The target is a YlbF family regulator from an unclassified Spirochaetota bacterium, possibly just one domain of the protein.

Target sequence: MEEILKRANELGLLLKKTKAFSEFESISKEVESDPDASALLKKYNEIAETIQRKYELNSPIESYEKEMFRSLTEVVVSNELLRKYIKARDQYMELLLKIYEEIKDIT

Starting nanobody, numbered sequentially along the chain: DVQLQESGGGLVQAGGSLRLSCAASGSALFINPLGWWRQAPGKEREFVARIDVLGDTELADSVKGRFTISIDSAENTLALQMNRLKPEDTAVYYCFATYGRRYWGQGTQVTVSS

Folding the sequences together gives this model.
Amino acid sequence: MEEILKRANELGLLLKKTKAFSEFESISKEVESDPDASALLKKYNEIAETIQRKYELNSPIESYEKEMFRSLTEVVVSNELLRKYIKARDQYMELLLKIYEEIKDIT
Amino acid sequence: DVQLQESGGGLVQAGGSLRLSCAASGSALFINPLGWWRQAPGKEREFVARIDVLGDTELADSVKGRFTISIDSAENTLALQMNRLKPEDTAVYYCFATYGRRYWGQGTQVTVSS
């Protein structure tokens, strides 16, 4: 147990040295400091979560929810700061996905 | 969970065109990146193309200029337009989506004859 936690700490230190981590951390702070960007991202994430939850629960997704998600997507991808956020998020999530796959496949 | 269904595969002569489609259930608009991989007989699966929510695309060098990837968000579908097909493009084509993990479709056969 103690050795596993030591190795996990070492992995965490390496992760923090990656460009993907530092760019996502930096851009996240910029978004948090921008009231318009953070409000847009919050609305976007809320409607995305609502649609996903309804799908998982086999509940009907309303037409206005689909249209709201489309409209918010257009606004989000037109925002320069949020474009940078999306790129950094996707790169960081790809890194995390690769790490998870390595851990899952260990025999 | 995400369910993916490919369609549009078939037999075509070299130089011809095919359009593959991938329908995703439920939350396709949240799935990024989206894309295509292929696997020829006796070979490992290889990357073909991907697209993100920003509309930015990446294509493998072997298909650049011949293949185009797109999303129809209204129809919740991913498309791969394949032009000037070569026998080397013969493979099973898989769509993929990323949502917490990578999801794969069942595949659609593309066969390009000489």
């Amino acid at each position: 147990m103690e050795e596993i936690l030591k190795r996990a700490n070492e992995l965490g230190l390496l992760l923090k040295k990656t460009k993907a981590f530092s760019e996502f951390e930096s851009i996240s702070k910029e978004v948090e400091s921008d009231p318009d960007a953070s409000a847009l991202l919050k609305k976007y994430n809320e409607i995305a979560e609502t649609i996903q939850r309804k799908y998982e629960l086999n509940s009907p997704i309303e037409s206005y929810e689909k249209e709201m998600f489309r409209s918010l997507t257009e606004v989000v991808v037109s925002n320069e700061l949020l474009r940078k956020y999306i790129k950094a998020r996707d790169q960081y999530m790809e890194l995390l996905l690769k790490i998870y796959e390595e851990i899952k496949d260990i025999t | 969970d995400v369910q993916l269904q490919e369609s549009g595969g078939g037999l075509v002569q070299a130089g011809g065109s095919l359009r593959l489609s991938c329908a995703a259930s439920g939350s396709a608009l949240f799935i990024n990146p989206l894309g295509w991989w292929r696997q020829a007989p006796g070979k490992e699966r290889e990357f073909v193309a991907r697209i993100d929510v920003l509309g930015d695309t990446e294509l493998a060098d072997s298909v650049k200029g011949r293949f185009t990837i797109s999303i129809d968000s209204a129809e919740n579908t991913l498309a791969l337009q394949m032009n000037r097909l070569k026998p080397e493009d013969t493979a099973v084509y898989y769509c993929f989506a990323t949502y917490g993990r990578r999801y794969w479709g069942q595949g659609t056969q593309v066969t390009v004859s000489s």

All structures and effects here were computed rather than measured, with each outcome resting on a model's assessment of the predicted interface.

For the starting binder, L54I+D56P greatly hindered predicted binding. In the binder's CDR2, Leu54 had rested against the target's Val77, Arg83, Ile86 and Lys87, while Asp56 formed a salt bridge with Lys87. The mutant could not be placed reliably on the target. Proline removes the charge and constrains the backbone, but the paired swaps could not be judged separately. The starting design remained the reference.

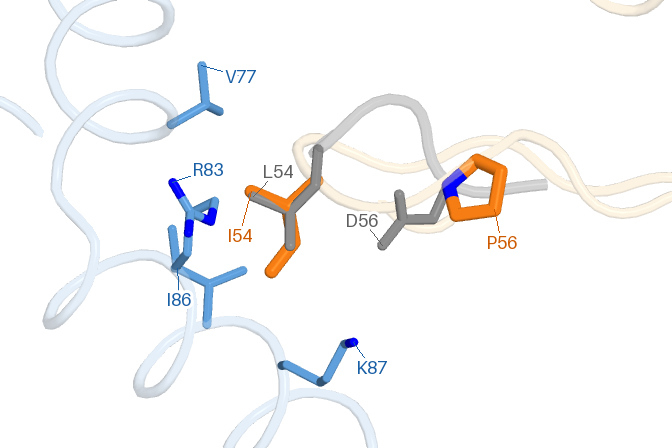
L54I+D56P near target Val77, Arg83, Ile86 and Lys87, with old side chains in gray, new ones in orange and target residues in blue. Dashes in these pictures mark polar contacts in a single prediction; some don't hold up in repeat predictions, and the text doesn't count them.

When T98H was introduced, the modelled complex was weaker. Thr98, in the binder's CDR3, had only grazed the target's Leu97. Histidine left the binding position uncertain, so there were no dependable new contacts to interpret, and the swap was dropped.

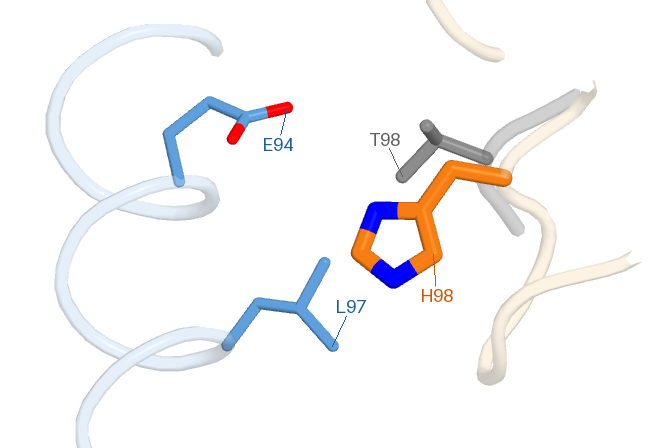
T98H laid onto the earlier design's pose, beside target Glu94 and Leu97.

With N32F, predicted binding improved greatly. Asn32, in CDR1, had lacked a steady partner, whereas Phe32 lay against the target's Phe69. Covering one aromatic ring with another plausibly buried more hydrophobic surface. The binder also shifted: its framework residues Asp1 and Ser25 lost their hold on target Tyr55, while its Ser27, Phe30 and Ile31 gained contact with target Ile61, Lys66 and Tyr55, respectively. The benefit may therefore have involved the whole loop. This mutant became the reference.

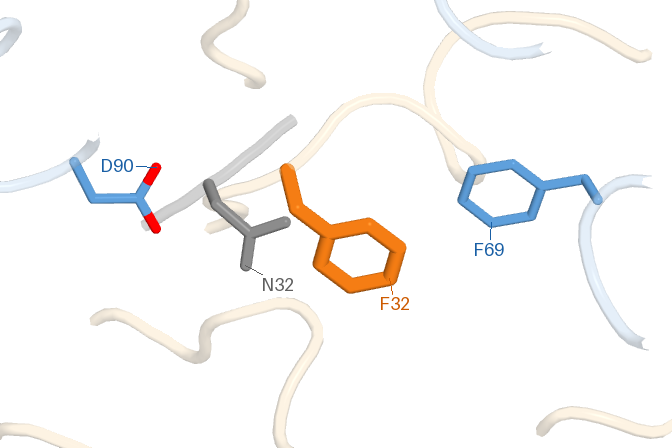
N32F with target Phe69 and Asp90.

For this binder, T98I was predicted to hinder binding severely. Isoleucine turned the glancing contact with target Leu97 into a close one, and binder Arg102 gained a salt bridge to target Glu101. However, binder Tyr99, Arg101 and Tyr103 lost interactions with target Glu49, Glu56 and Gln52, respectively. A larger side chain at 98 may have disturbed the rest of CDR3, and the swap was discarded.

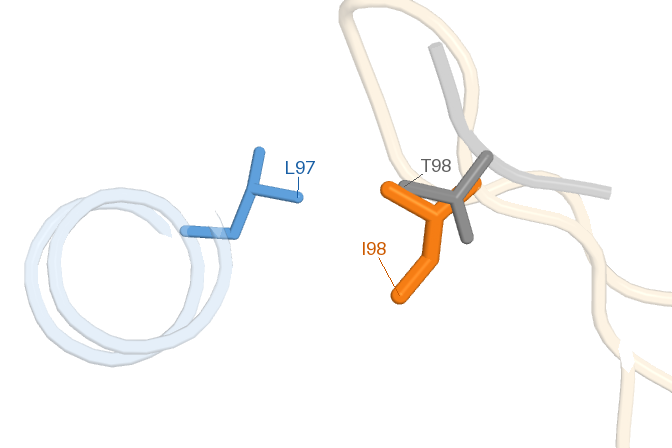
T98I beside target Leu97.

When L54I+D56G was introduced, the predicted complex was much weaker than the reference. No trustworthy arrangement emerged to replace the contacts of binder Leu54 and Asp56 around target Lys87. Glycine is as flexible as proline is rigid, but neither can form a salt bridge. Isoleucine's share of the damage was still unknown, and neither swap was kept.

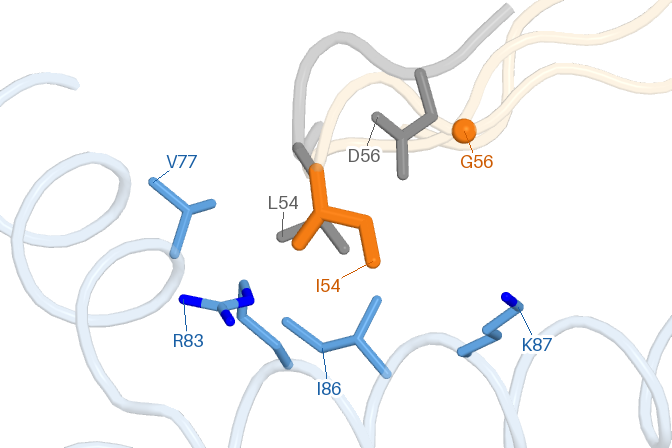
L54I+D56G with target Val77, Arg83, Ile86 and Lys87.

With D56Q alone, predicted binding deteriorated sharply. The neutral amide only brushed target Arg83 and Lys87. Besides the salt bridge from position 56, the binder lost the one from Asp52 to Lys87 and the contact between Leu54 and that lysine. A new bridge from binder Arg50 to target Glu94 did not compensate. Asp56 seemed to steady the neighbouring CDR2 contacts, and it stayed.

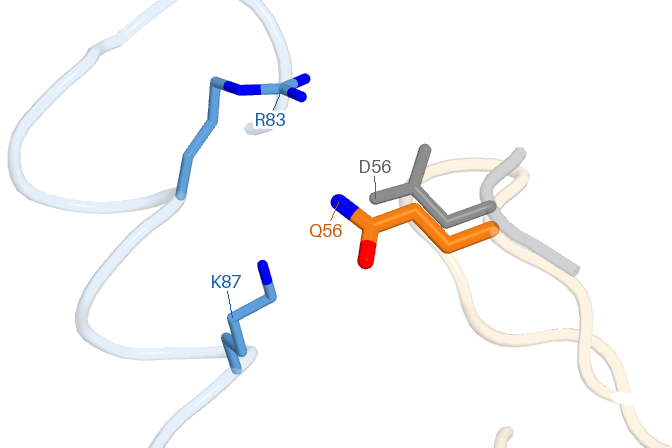
D56Q near target Arg83 and Lys87.

For this binder, L54I+G100I was roughly neutral in the prediction. Ile54 met the same target residues as leucine, pointing toward position 56 as the problem in the earlier pairs. In CDR3, Gly100 had skimmed target Leu97, whereas Ile100 made a backbone hydrogen bond to target Gln52. Binder Tyr99 and Tyr103 lost their hydrogen bonds to that glutamine, Asp56 lay less closely against target Lys87, and Arg50 gained a bridge to target Glu94. Gains and losses apparently balanced, and the reference stood.

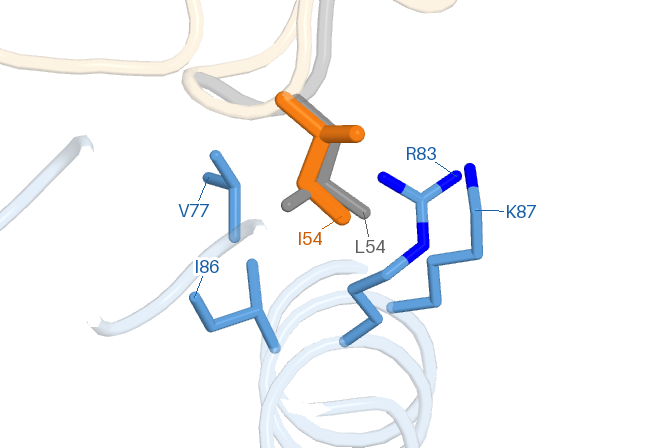
L54I with target Val77, Arg83, Ile86 and Lys87.

When D52E was introduced, the modelled complex was far weaker and its geometry unreliable. Asp52, in CDR2, had bridged to target Lys87 while sitting close to the like-charged target Asp90. Glutamate keeps the charge but reaches farther, which may have spoiled a delicate balance between attraction and repulsion. Aspartate was retained.

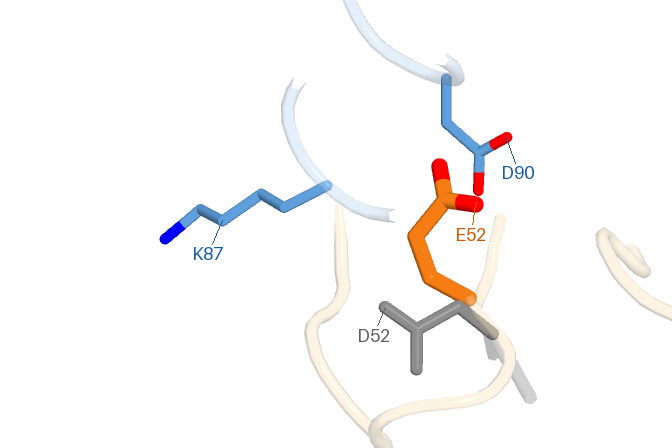
D52E with target Lys87 and Asp90.

With D56R, predicted binding fell steeply, and the model found no convincing placement for the binder. The swap put a positive charge where aspartate had paired with target Lys87, near target Arg83. Repulsion was plausible, although neutral glutamine had already suggested that losing the aspartate was damaging enough. The reference was unchanged.

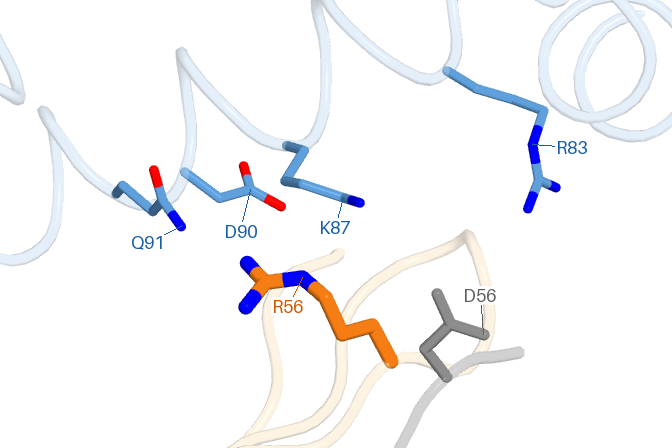
D56R with target Arg83, Lys87, Asp90 and Gln91.

For this binder, D56E+T98R strongly hindered predicted binding. Glu56 kept the salt bridge to target Lys87 and added one to Arg83. Arg98 went well beyond threonine's light touch, contacting target Met93 and Leu97, bridging to Glu94 and hydrogen bonding to the backbone of Asp90. These attractive contacts did not explain the outcome. One clue was the lost bridge between binder Arg101 and target Glu56, also seen with T98I, but neither swap could be blamed alone. Both were dropped.

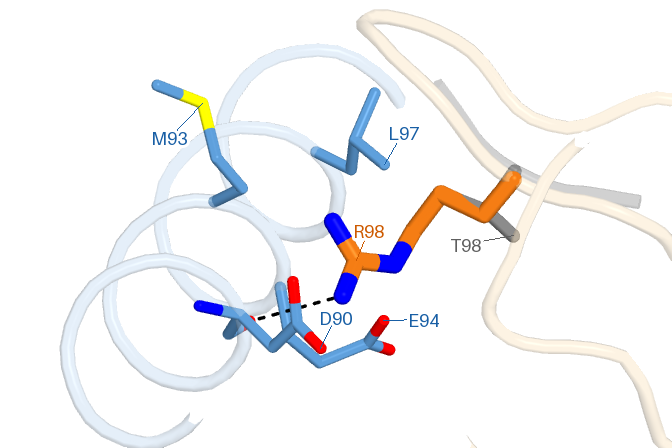
T98R with target Asp90, Met93, Glu94 and Leu97.

When D56S was introduced, the predicted complex was much weaker. Serine offered target Lys87 a hydrogen bond in place of the salt bridge, and binder Ser27 and Pro33 lost contact with target Ile61 and Asp90, respectively. A small polar group was apparently no substitute for the carboxylate, so it was not adopted.

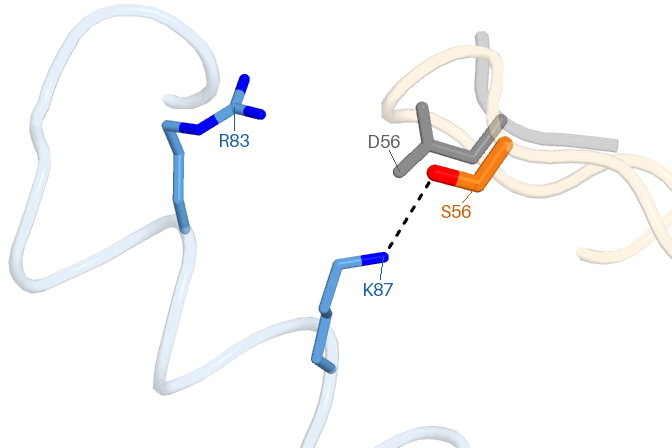
D56S near target Arg83 and Lys87.

With D56L, modelled binding deteriorated severely, leaving no credible pose. Leucine branches much as aspartate does but cannot answer the charge of target Lys87. Similar shape alone seemed insufficient, and the reference still carried only N32F.

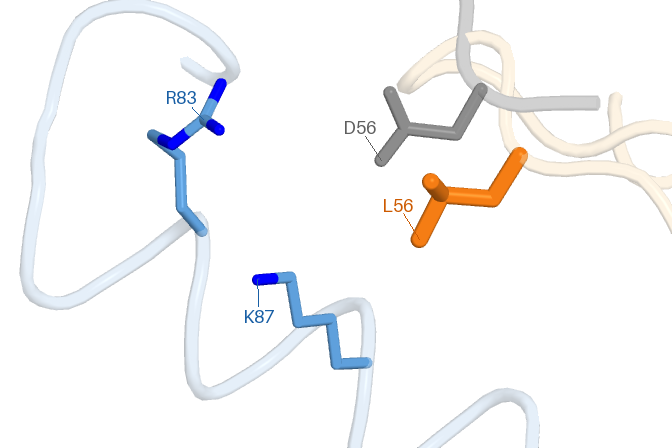
D56L near target Arg83 and Lys87.

For this binder, Y99N helped predicted binding. Tyr99, in CDR3, had lain across target Ala48, Glu49 and Gln52, with a backbone hydrogen bond to Gln52. Asparagine gave up Ala48 and Glu49 but stayed against Gln52, keeping that bond and adding one from its side chain. Amides can both donate and accept hydrogen bonds, so a compact partner may have suited the glutamine better than a broad ring. Y99N joined N32F in the reference.

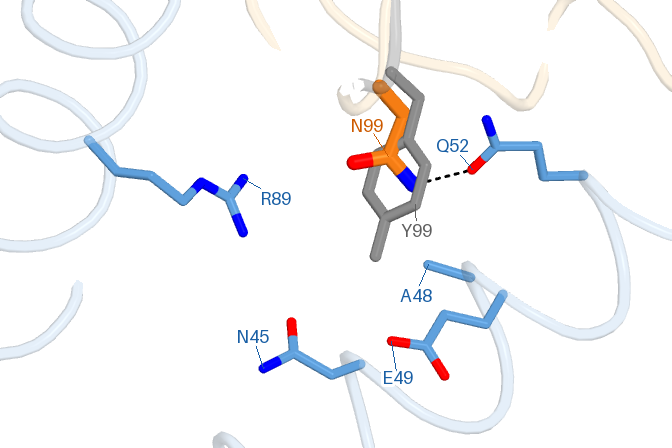
Y99N with target Asn45, Ala48, Glu49, Gln52 and Arg89.

When F30Y was introduced, the predicted complex was essentially no different. In CDR1, either ring nestled among target Ile51, Ile61, Lys66 and Phe69. The added hydroxyl found no evident hydrogen bond partner, suggesting that the ring did the work. The reference kept phenylalanine.

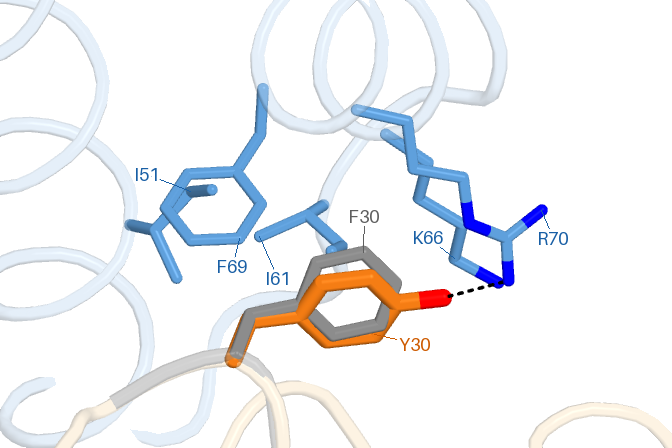
F30Y with target Ile51, Ile61, Lys66, Phe69 and Arg70.

With G26E+F30Y, predicted binding improved. Tyr30 again preserved the ring's contacts. Gly26, also in CDR1, had hardly reached Ile61 in a target loop, whereas glutamate lay along Ile61 and Lys66 and formed a salt bridge with the lysine. Binder Ser27 gained contact with target Tyr55, and binder Val53 lost contact with target Ile86. Since F30Y alone had been neutral, G26E probably supplied the benefit. Both swaps entered the reference.

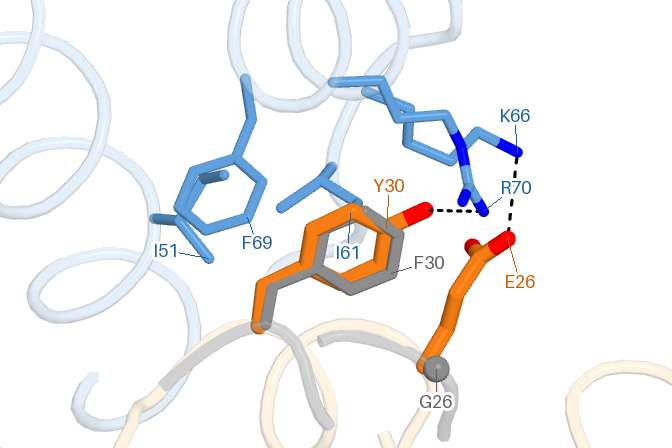
G26E+F30Y with target Ile51, Ile61, Lys66, Phe69 and Arg70.

For this binder, Y30G+R102N was predicted to hinder binding greatly. Glycine reduced the ring's broad contact to a trace on target Phe69. In CDR3, Asn102 lost arginine's salt bridge to target Glu94 and merely skirted Leu97. The binder shifted, pulling its Ile31 off target Gln52 and its Phe32 and Val53 off target Phe69. Its framework Trp37 reached target Leu97, but its Glu44 and Arg45 approached like charges on target Glu102 and Lys104. Either swap could have caused the decline, and both were discarded.

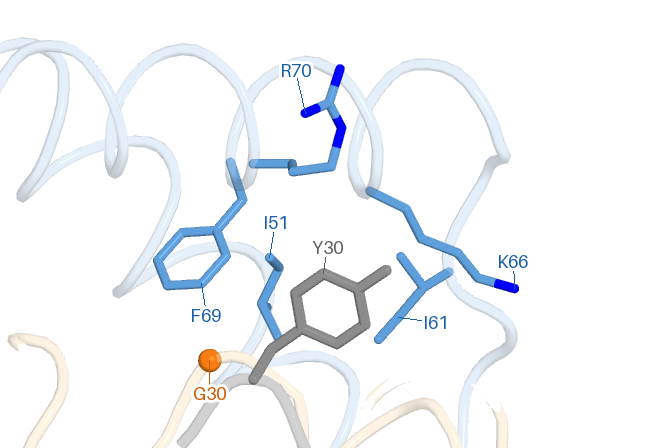
Y30G with target Ile51, Ile61, Lys66, Phe69 and Arg70.

When V53T was introduced, the modelled complex was weaker. Val53, in CDR2, had fitted against target Tyr44 and Phe69. Threonine, similar in shape, traded those nonpolar contacts for a hydrogen bond to Tyr44. This aromatic patch apparently preferred a methyl group to a hydroxyl, and valine stayed.

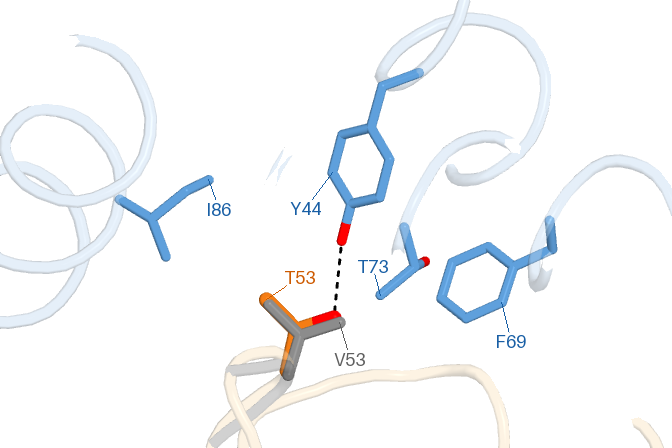
V53T with target Tyr44, Phe69, Thr73 and Ile86.

With P33L+R50K, predicted binding deteriorated greatly. Pro33, in CDR1, had rested on target Asp90, while Arg50, in CDR2, lay at the fringe of target Gln91 and Glu94. The mutant's placement was too uncertain to read. Losing proline's rigidity next to binder Phe32 might have mattered, but neither swap was tested alone, and neither was kept.

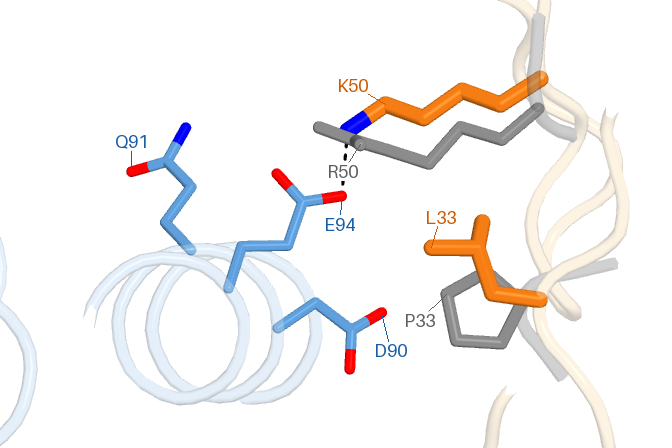
P33L+R50K with target Asp90, Gln91 and Glu94.

For this binder, G100N left predicted binding about the same. Glycine had made only faint contact with target Met93 and Leu97, whereas asparagine leaned on Met93 and hydrogen bonded to target Gln52. Binder Asn99 lost its backbone bond to Gln52 but gained a hydrogen bond to target Arg89, and binder Arg102 settled against target Leu97. As with Ile100, contacts seemed to be redistributed without net benefit, and the reference stood.

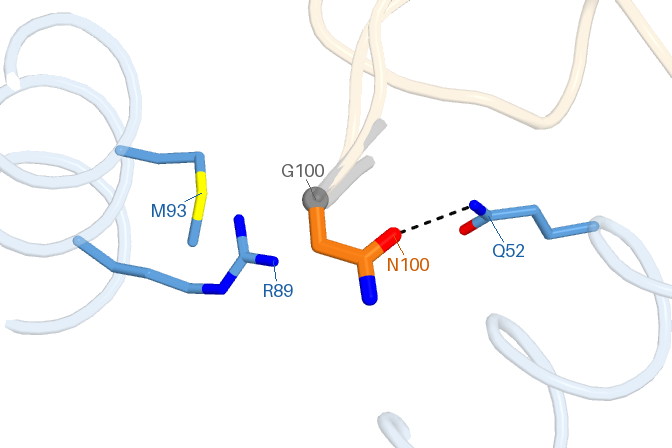
G100N with target Gln52, Arg89 and Met93.

The best design overall carried G26E+F30Y+N32F+Y99N. It was predicted to bind far better than the starting nanobody, with a confidently modelled interface.

Final sequence: DVQLQESGGGLVQAGGSLRLSCAASESALYIFPLGWWRQAPGKEREFVARIDVLGDTELADSVKGRFTISIDSAENTLALQMNRLKPEDTAVYYCFATNGRRYWGQGTQVTVSS

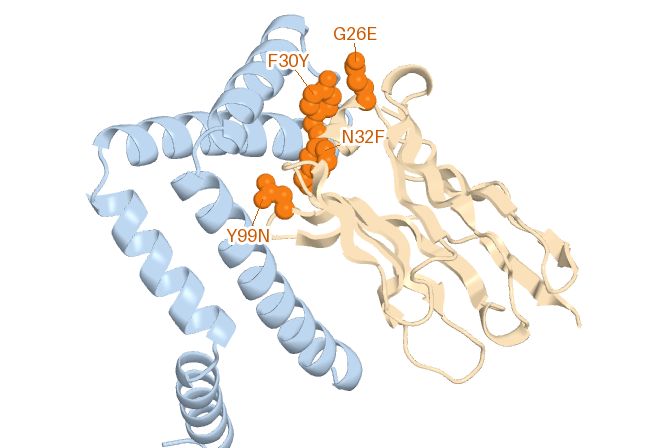
The final complex, with the target in pale blue, the binder in pale orange and side chains that differ from the start as orange spheres.

For this target, the predictions favored hydrophobic cover around its Phe69, flanked by well-matched charges. On the binder, that meant phenylalanine at 32, either phenylalanine or tyrosine at 30, and nonpolar valine at 53, with glutamate at 26 to meet target Lys66. Against the target helix bearing Arg83 and Lys87, they favored aspartates at binder positions 52 and 56, with leucine or probably isoleucine at 54. In CDR3, asparagine at 99 suited target Gln52. The final model also paired binder Arg101 with target Glu56, Arg102 with target Glu94, and Tyr103 with target Gln52, Tyr55 and Glu56, although none of these was tested alone.

The predictions argued against removing the negative charge at binder position 56, lengthening Asp52, enlarging Thr98 or making position 53 polar. Changing Tyr30 with Arg102, or Pro33 with Arg50, was also costly, while position 100 tolerated larger side chains without evident gain. Extra contacts alone were a poor guide, since several mutants gained them and still fell in predicted binding.